Mutations in a minibinder designed against a bacterial GNAT family protein

The target is a bacterial protein of the GNAT family, possibly a single domain of it. Its site consists mainly of helices and adjoining loops, with both hydrophobic and charged side chains. All structures and outcomes here are computed predictions, not laboratory measurements.

Target sequence: MNFKRPETLSGPNIVLEPLLPCHREPLRAAAADDSDIWRYFPVNFNGAGQDFDPWFDYTLQRYAEGMHYPFAVRRRSDAKIIGTTRFYDMSYDHRRLSIGSTWYLKEARGTLVNAEVRLLTMSYAFERLAINRLEMITDVRNLNSRAAMRILGAVQEGIMRNHMIYKDGRVRDSILYSIIAPEWPEVKHKLMSKLDYVVEQLAY

Starting binder, 81 residues: MREPERKVRYIKFYLKYSKPSRNEAFKAWYRKQVKEILEDLKKAKGLSPEVKDELRKMIEETKDSPIAKEFKKEFEELIKR

Predicted structure:
């Protein structure tokens, strides 16, 4: 048995739309905005590059197979597609999934976009899909991603040595973080305090 | 904790978040979450006495919330089932 396929996840400032073929060109444009972010990804979209179409085709195939549930991220203020994220490594029997393959165009990074994306995806996963455990990984050298995980309250589980091989042959150690269902209310409160300033005063 | 009891606690969070919020777009989002989780609870064949007690506590603790007032009859119907 599989988790049900996601519906559109609408937030106050962004909308997560389940991936469709029509998202190809808007996401290509978003990927062309900033070549520096690909340092820690197994693909390199440098200016959209030759890796983009194979990545998009692969993503649609994994979605059709029920193995990945990808979203395009739309910003409400200008209706622009600004990035993507997905559920993957899903286990219905163990009520577990991962969130990853997350990237945004440059001007959306360091803003509240990612916090709202996390709010929408994690709320859906924990509260509607009733997951017990959420996993996230990043390159051990991606210090910004690691700091963000710690601030969120995700728990470091360990380093997976020689976990991936990048396209250029470089070997990646990945670091695993998790959030379990009893921890979700506190993590949600941290996200809400950042996004809806006045809720910081609520006790949990 | 059983899944229906978790859903009641999640509804309670959104009702509590809505009270201090000054952001109308976030208040609308809280309402949407409450509505969707409530629809999930309605699909259950029946709720245990423990879940019904959690609903009663939630109604009392959040009675000042406009969102809670909007859905009060539906919460009460779940208790009666």
């Amino acid at each position: 048995m599989n988790f049900k396929r996601p519906e559109t996840l609408s937030g106050p400032n962004i909308v997560l739309e389940p991936l469709l073929p029509c998202h190809r060109e808007p996401l290509r444009a978003a990927a062309a905005d900033d070549s520096d972010i690909w340092r820690y990804f197994p693909v390199n979209f440098n200016g959209a590059g030759q890796d983009f179409d194979p990545w998009f085709d692969y993503t649609l195939q994994r979605y059709a197979e029920g193995m990945h549930y990808p979203f395009a991220v739309r910003r409400r203020s200008d209706a622009k597609i600004i990035g993507t994220t997905r559920f993957y490594d899903m286990s219905y029997d163990h009520r577990r999934l991962s969130i990853g393959s997350t990237w945004y165009l440059k001007e959306a990074r360091g803003t509240l976009v990612n916090a709202e994306v996390r709010l929408l995806t994690m709320s859906y996963a924990f509260e509607r899909l009733a997951i017990n455990r959420l996993e996230m990984i990043t390159d051990v050298r991606n210090l910004n991603s690691r700091a963000a995980m710690r601030i969120l309250g995700a728990v470091q589980e360990g380093i997976m040595r020689n976990h991936m091989i990048y396209k250029d042959g470089r070997v990646r150690d990945s670091i695993l973080y998790s959030i379990i269902a009893p921890e979700w209310p506190e993590v949600k409160h941290k996200l809400m305090s950042k996004l809806d300033y006045v809720v910081e005063q609520l006790a949990y | 904790m059983r899944e229906p009891e978790r859903k009641v606690r999640y509804i309670k969070f959104y009702l509590k978040y809505s009270k201090p919020s000054r952001n109308e777009a976030f208040k609308a989002w809280y309402r949407k979450q409450v509505k969707e989780i409530l629809e999930d609870l309605k699909k259950a064949k029946g709720l245990s006495p423990e879940v019904k007690d959690e609903l009663r506590k939630m109604i009392e603790e959040t009675k000042d919330s406009p969102i809670a007032k909007e859905f009060k009859k539906e919460f009460e119907e779940l208790i009666k089932r």

The binder's first helix lies along target E127 and the stretch from W184 to L202, while its second meets target P12, L119, L120, R128, M192 and D196. Each candidate is compared with the parent sequence, the best design up to that point.

The first candidate carries D40->Q in helix 2, where the aspartate forms a salt bridge with target R128. Binding under this mutation is predicted to be preserved. The glutamine rests against R128 and hydrogen-bonds to its side chain and backbone, which probably compensates for the lost charge pair. The parent sequence is unchanged.

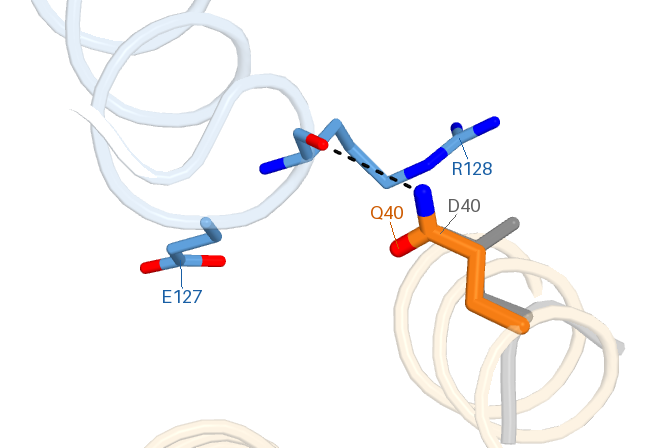
D40->Q near target E127 and R128, with the old side chain gray, the new one orange and target residues blue. Here and below, any dashes link polar atoms that lie close in one sampled model; some don't hold up in repeat predictions, and the text doesn't count them.

In K16->F + Y30->G, the helix 1 lysine only grazes target L202, while the helix 2 tyrosine packs against target M192 and hydrogen-bonds to D196. This form is predicted to perform far worse than the parent sequence and is dropped. No reliable pose emerges. Glycine removes the ring and hydroxyl and tends to destabilize helices, a likely cause, although K16->F may contribute.

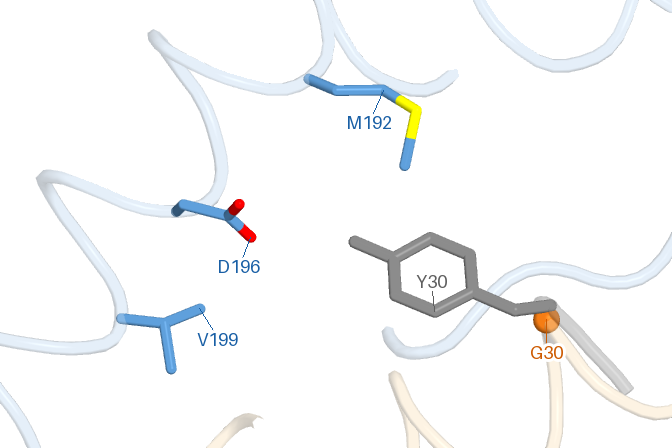
Y30->G near target M192, D196 and V199.

Y17->F + F26->W + E36->F spans both interface helices. Y17 touches target H189, M192, V199 and L202; F26 touches target P12, M192, L195 and D196; and E36 pairs with target R128. In the presence of these mutations, predicted binding is enhanced, and the candidate becomes the parent sequence. F17 keeps H189 and M192 and shifts toward V198. W26 trades M192 for E116 and L119, and F36 lies against R128. Broader nonpolar contact plausibly explains the gain, but no single mutation can be credited.

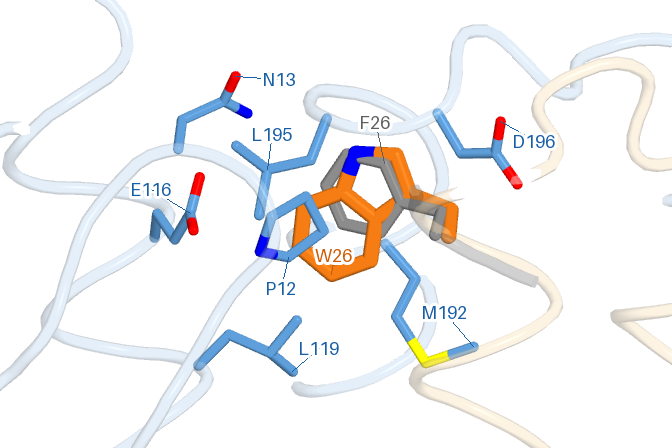
F26->W among target P12, E116, L119, M192, L195 and D196.

E3->I replaces a helix 1 glutamate that now only brushes target A130. The mutation is predicted to help binding and is carried forward. The isoleucine packs against A130, and binder R6 gains a hydrogen bond to the backbone of target I131. A nonpolar side chain probably suits the alanine's methyl group better than a carboxylate does.

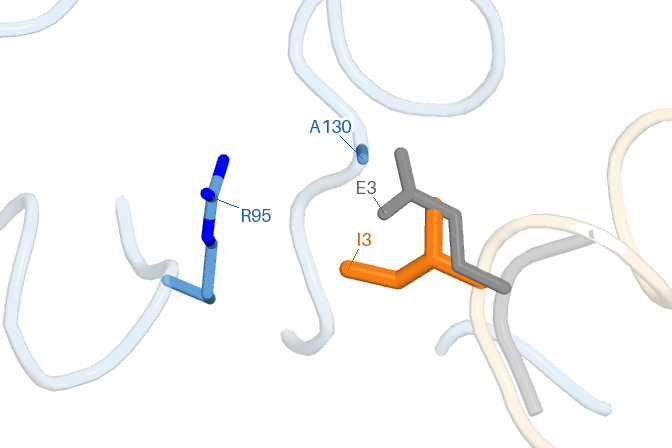
E3->I near target R95 and A130.

W26->L changes the helix 2 tryptophan that contacts target P12, E116, L119, L195 and D196. With leucine, predicted binding weakens sharply, and the parent sequence stands. The binder has no dependable placement. Since phenylalanine and tryptophan both support a pose, this patch seems to need a broad aromatic ring, and hydrophobicity alone appears insufficient.

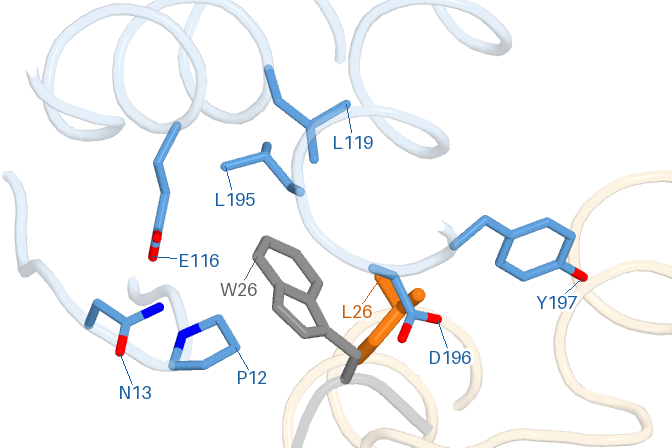
W26->L laid onto the earlier design's pose, near target P12, E116, L119, L195 and D196.

In K7->R + I37->L, the helix 1 lysine hydrogen-bonds to the backbone of target E127, and the helix 2 isoleucine packs against the same residue. Predicted affinity is improved, and both mutations enter the parent sequence. R7 bonds to the backbones of target E127 and R128, L37 maintains the packing, and binder R6 adds a bond to the backbone of target F126. Arginine's branched tip can serve neighboring carbonyls, which may explain the gain, though leucine's greater helix preference could also matter.

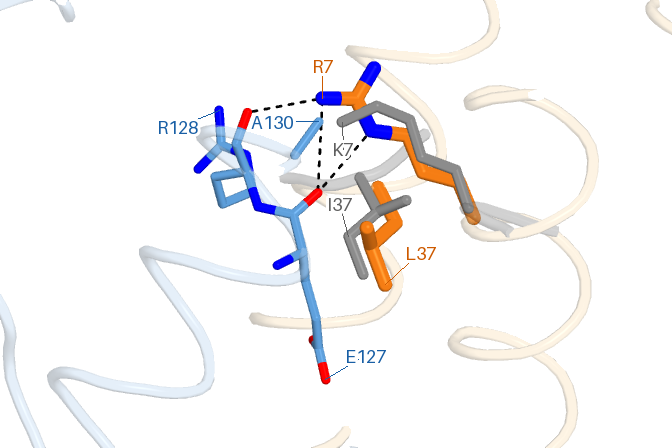
K7->R + I37->L near target E127, R128 and A130.

P20->K alters a loop proline lying against target V198 and Q201. Binding under this mutation is predicted to be maintained, and the parent sequence is kept. The lysine retains only V198, presumably through its aliphatic stem. Binder F17 gains contact with target D196, while binder R6 loses its bond to target F126, which suggests that this bond is dispensable.

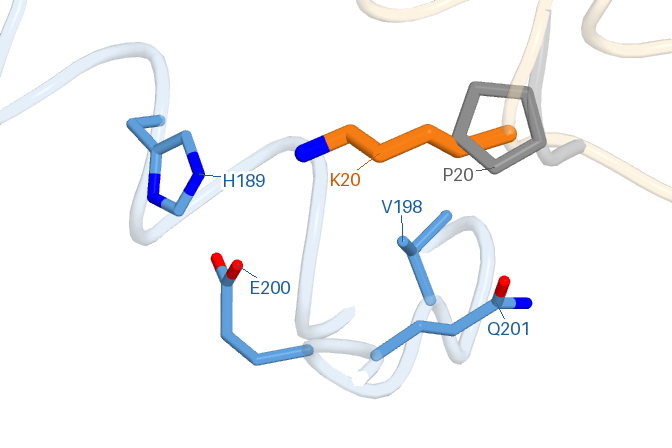
P20->K near target H189, V198, E200 and Q201.

I79->L lies in helix 4, where the isoleucine has no persistent target contact. This form is predicted to perform on a par with the parent sequence and is not adopted. The leucine also stays clear of the target, as expected for a conservative exchange away from the interface.

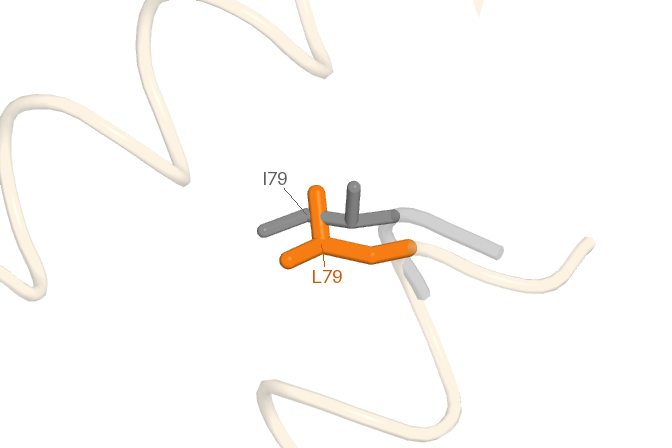
I79->L, with no target residue close enough to be drawn.

K16->R changes a helix 1 lysine that now lacks any stable target contact. In its presence, predicted binding appears unaffected, so the lysine stays. The arginine hydrogen-bonds to the backbone of target A203, while binder P20 loses target Q201. A bond so near the target's chain end is probably too exposed to add much.

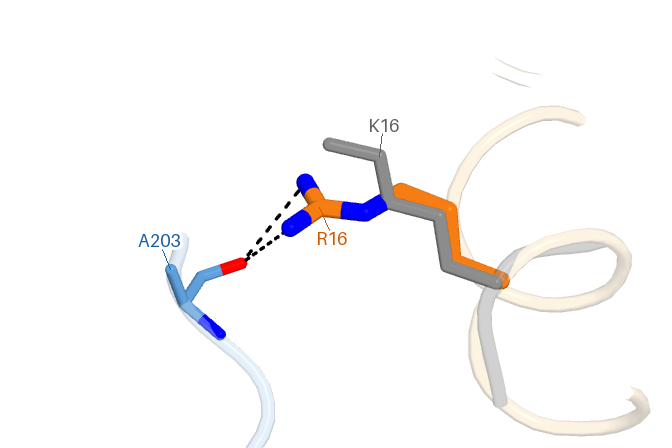
K16->R near target A203.

F17->I replaces the helix 1 ring resting on target H189, M192 and V198. The mutation is not predicted to change binding appreciably and is set aside. The isoleucine packs against target M192, V199 and L202. Binder W26 picks up M192 as binder Y14 loses it, and binder F13 loses target H189. This hydrophobic patch apparently accepts either an aromatic or a branched aliphatic side chain.

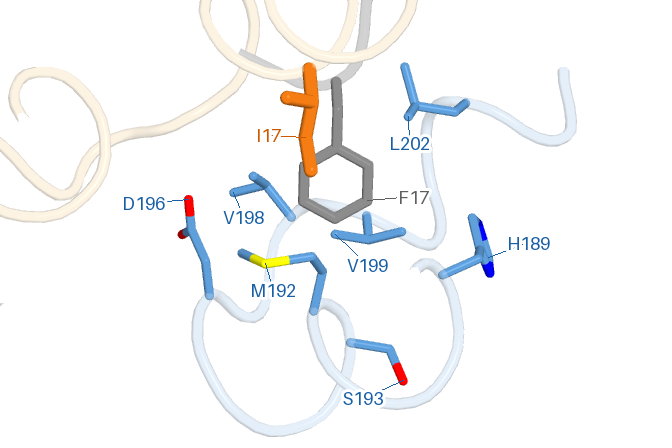
F17->I among target H189, M192, V198, V199 and L202.

In R7->Q + R22->V, R7 bonds to the backbones of target E127 and R128, whereas loop residue R22 has no lasting target contact. With this pair, predicted binding weakens greatly, and the candidate is discarded. No trustworthy pose is found. Glutamine lacks the reach and charge of arginine or lysine, making position 7 the likelier cause, but valine could also distort the loop.

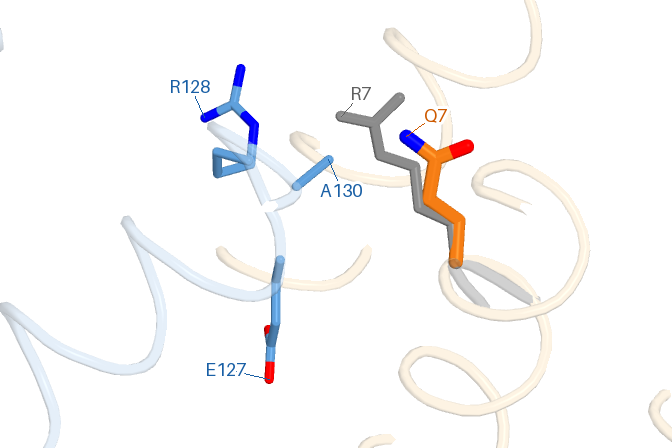
R7->Q laid onto the earlier design's pose, near target E127, R128 and A130.

A25->I enlarges a helix 2 alanine that sits against target P12. Predicted affinity is severely compromised, and the alanine is retained. The isoleucine makes no consistent target contact. Binder R6 and W26 lose their bonds to the backbones of target F126 and L195, respectively, and binder P20 loses target Q201. The space beside P12 is probably too tight for a branched side chain, so the binder is displaced.

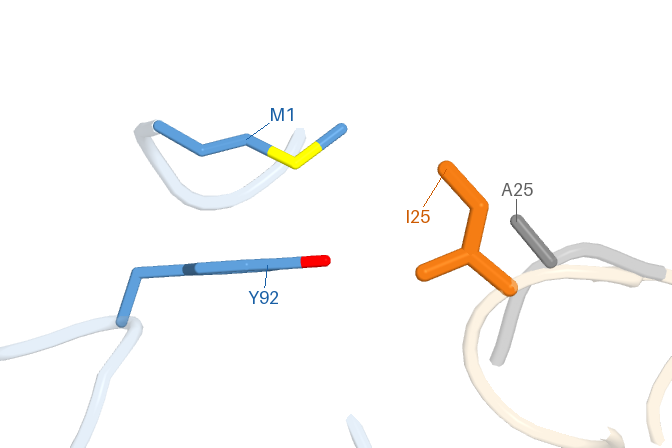
A25->I with the old binder laid onto the new pose, near target M1 and Y92.

In R22->K + Y30->H + D40->N, R22 has no regular partner, Y30 engages target M192 and D196, and D40 pairs with target R128. Binding under these mutations is predicted to be strongly impaired, and none is kept. K22 just reaches target E200, H30 keeps M192 but loses the D196 hydrogen bond, and N40 hardly meets R128. Binder W26 also loses its bond to target L195. Position 30 is a plausible culprit, as glycine there also accompanied a large decline. However, asparagine is shorter than the glutamine tolerated at position 40 and may share responsibility.

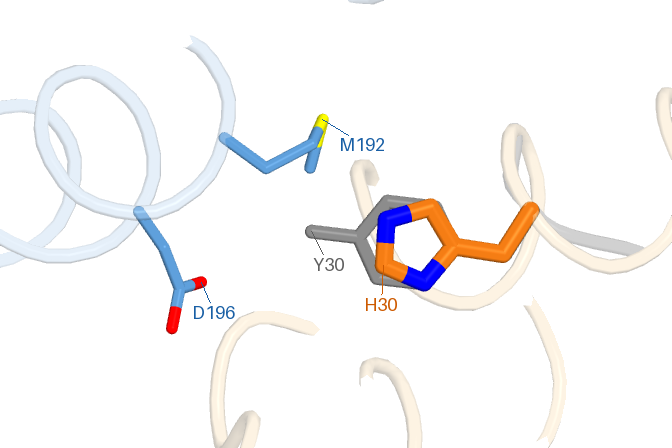
Y30->H near target M192 and D196.

In Y14->L + F17->Y + D40->R, Y14 of helix 1 hydrogen-bonds to target E127 and packs against it, K188 and M192. F17 contacts target H189, M192 and V198, and D40 forms its salt bridge with target R128. This form is predicted to perform much worse than the parent sequence, which remains in place. Its pose is unresolved. Tyrosine at 17 was compatible with the starting interface, so the likelier causes are the lost ring and hydroxyl at 14 and a positive charge facing R128.

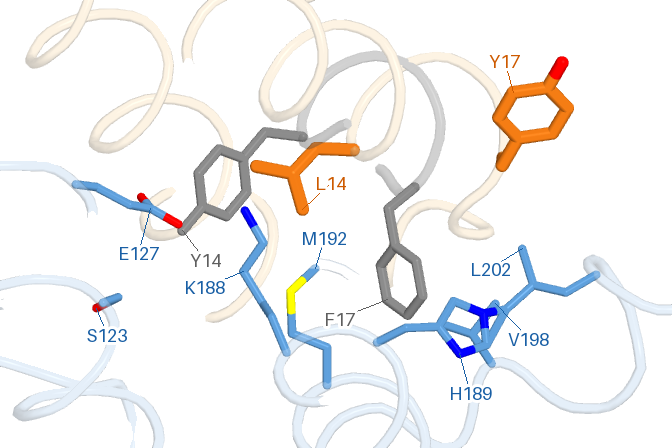
F17->Y + Y14->L laid onto the earlier design's pose, near target E127, K188, H189, M192 and V198.

S65->M + I67->L changes a loop residue and a helix 4 residue, neither in sustained contact with the target. In their presence, predicted binding appears unchanged, and the pair is not retained. Neither new side chain engages the target, which probably explains why small contact shifts elsewhere are the only effect.

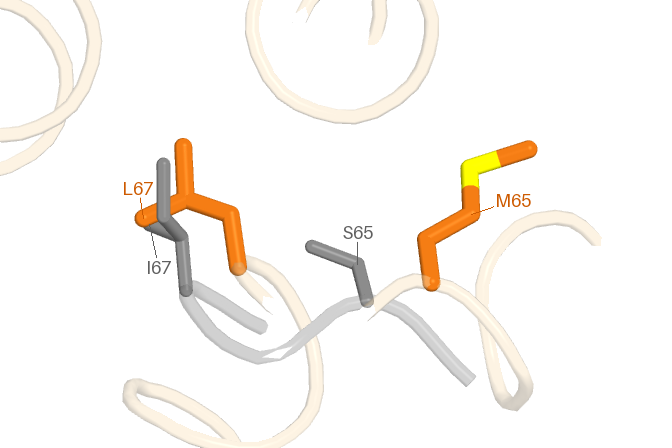
S65->M + I67->L, with no target residue close enough to be drawn.

In R7->I + F13->H + L37->R, R7 bonds to the backbones of target E127 and R128, F13 of helix 1 packs against target K188, H189 and M192, and L37 touches target E127. The combination is predicted to hurt binding substantially and is dropped. No convincing pose results. Isoleucine's side chain cannot donate hydrogen bonds, and the other mutations make hydrophobic contacts more polar, so any of them could be responsible.

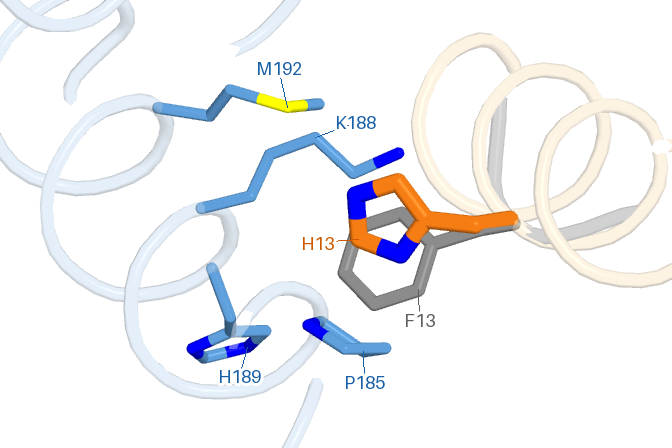
F13->H laid onto the earlier design's pose, near target P185, K188, H189 and M192.

P20->K + I79->L combines changes to the proline touching target V198 and Q201 and the isoleucine away from the site. With both, predicted binding holds steady, and the parent sequence stays. K20 again keeps only V198, L79 makes no stable contact, and binder F17 gains target D196. The mutations seem as neutral together as they are apart.

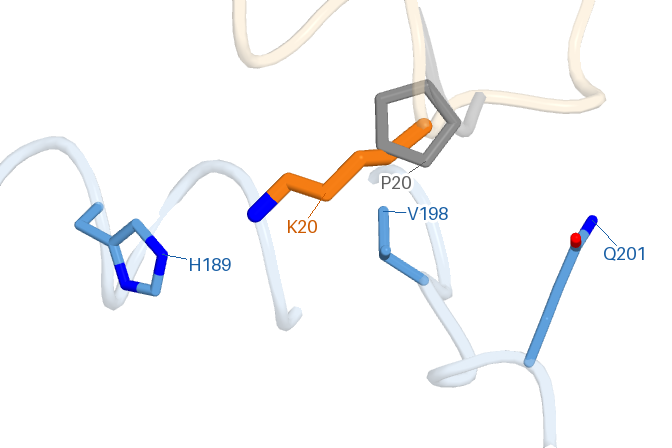
P20->K near target H189, V198 and Q201.

The best design overall carries E3->I + K7->R + Y17->F + F26->W + E36->F + I37->L. It has a confidently modelled interface and is predicted to bind far better than the starting binder.

Final sequence: MRIPERRVRYIKFYLKFSKPSRNEAWKAWYRKQVKFLLEDLKKAKGLSPEVKDELRKMIEETKDSPIAKEFKKEFEELIKR

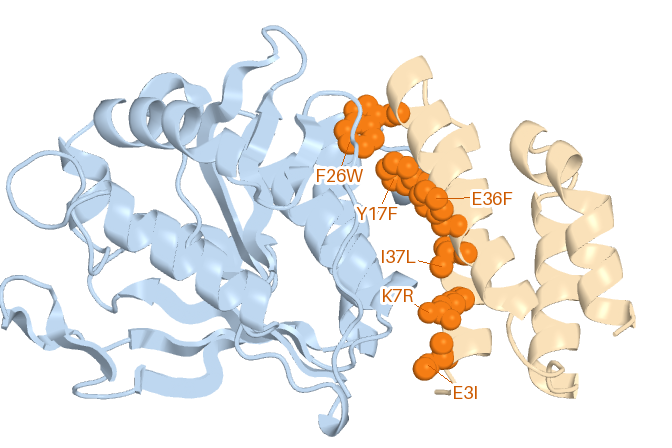
The whole final complex, with the target pale blue, the binder pale orange and side chains that differ from the start shown as orange spheres.

For this target, the predictions favor a large aromatic at binder position 26, against target P12, L119 and L195, with a small residue beside it at 25. Binder Y10, F13, Y14 and W29 extend the aromatic surface, although none was varied alone. Position 17 accepts phenylalanine or isoleucine against target M192, and position 3 favors isoleucine over glutamate beside target A130. Binder F36 and L37 pack against target R128 and E127, respectively.

Among polar contacts, the predictions favor a long basic residue at binder position 7 for the backbone around target E127, tyrosine at 30 for target D196, and aspartate or glutamine at 40 for target R128. The tested changes at 20, 65, 67 and 79, and arginine at 16, make little predicted difference. The clearest things to avoid are branched bulk at 25 and loss of the ring at 26. Combined mutations also argue, less directly, against an uncharged residue at 7, replacing the tyrosines at 14 and 30, and a positive charge at 40.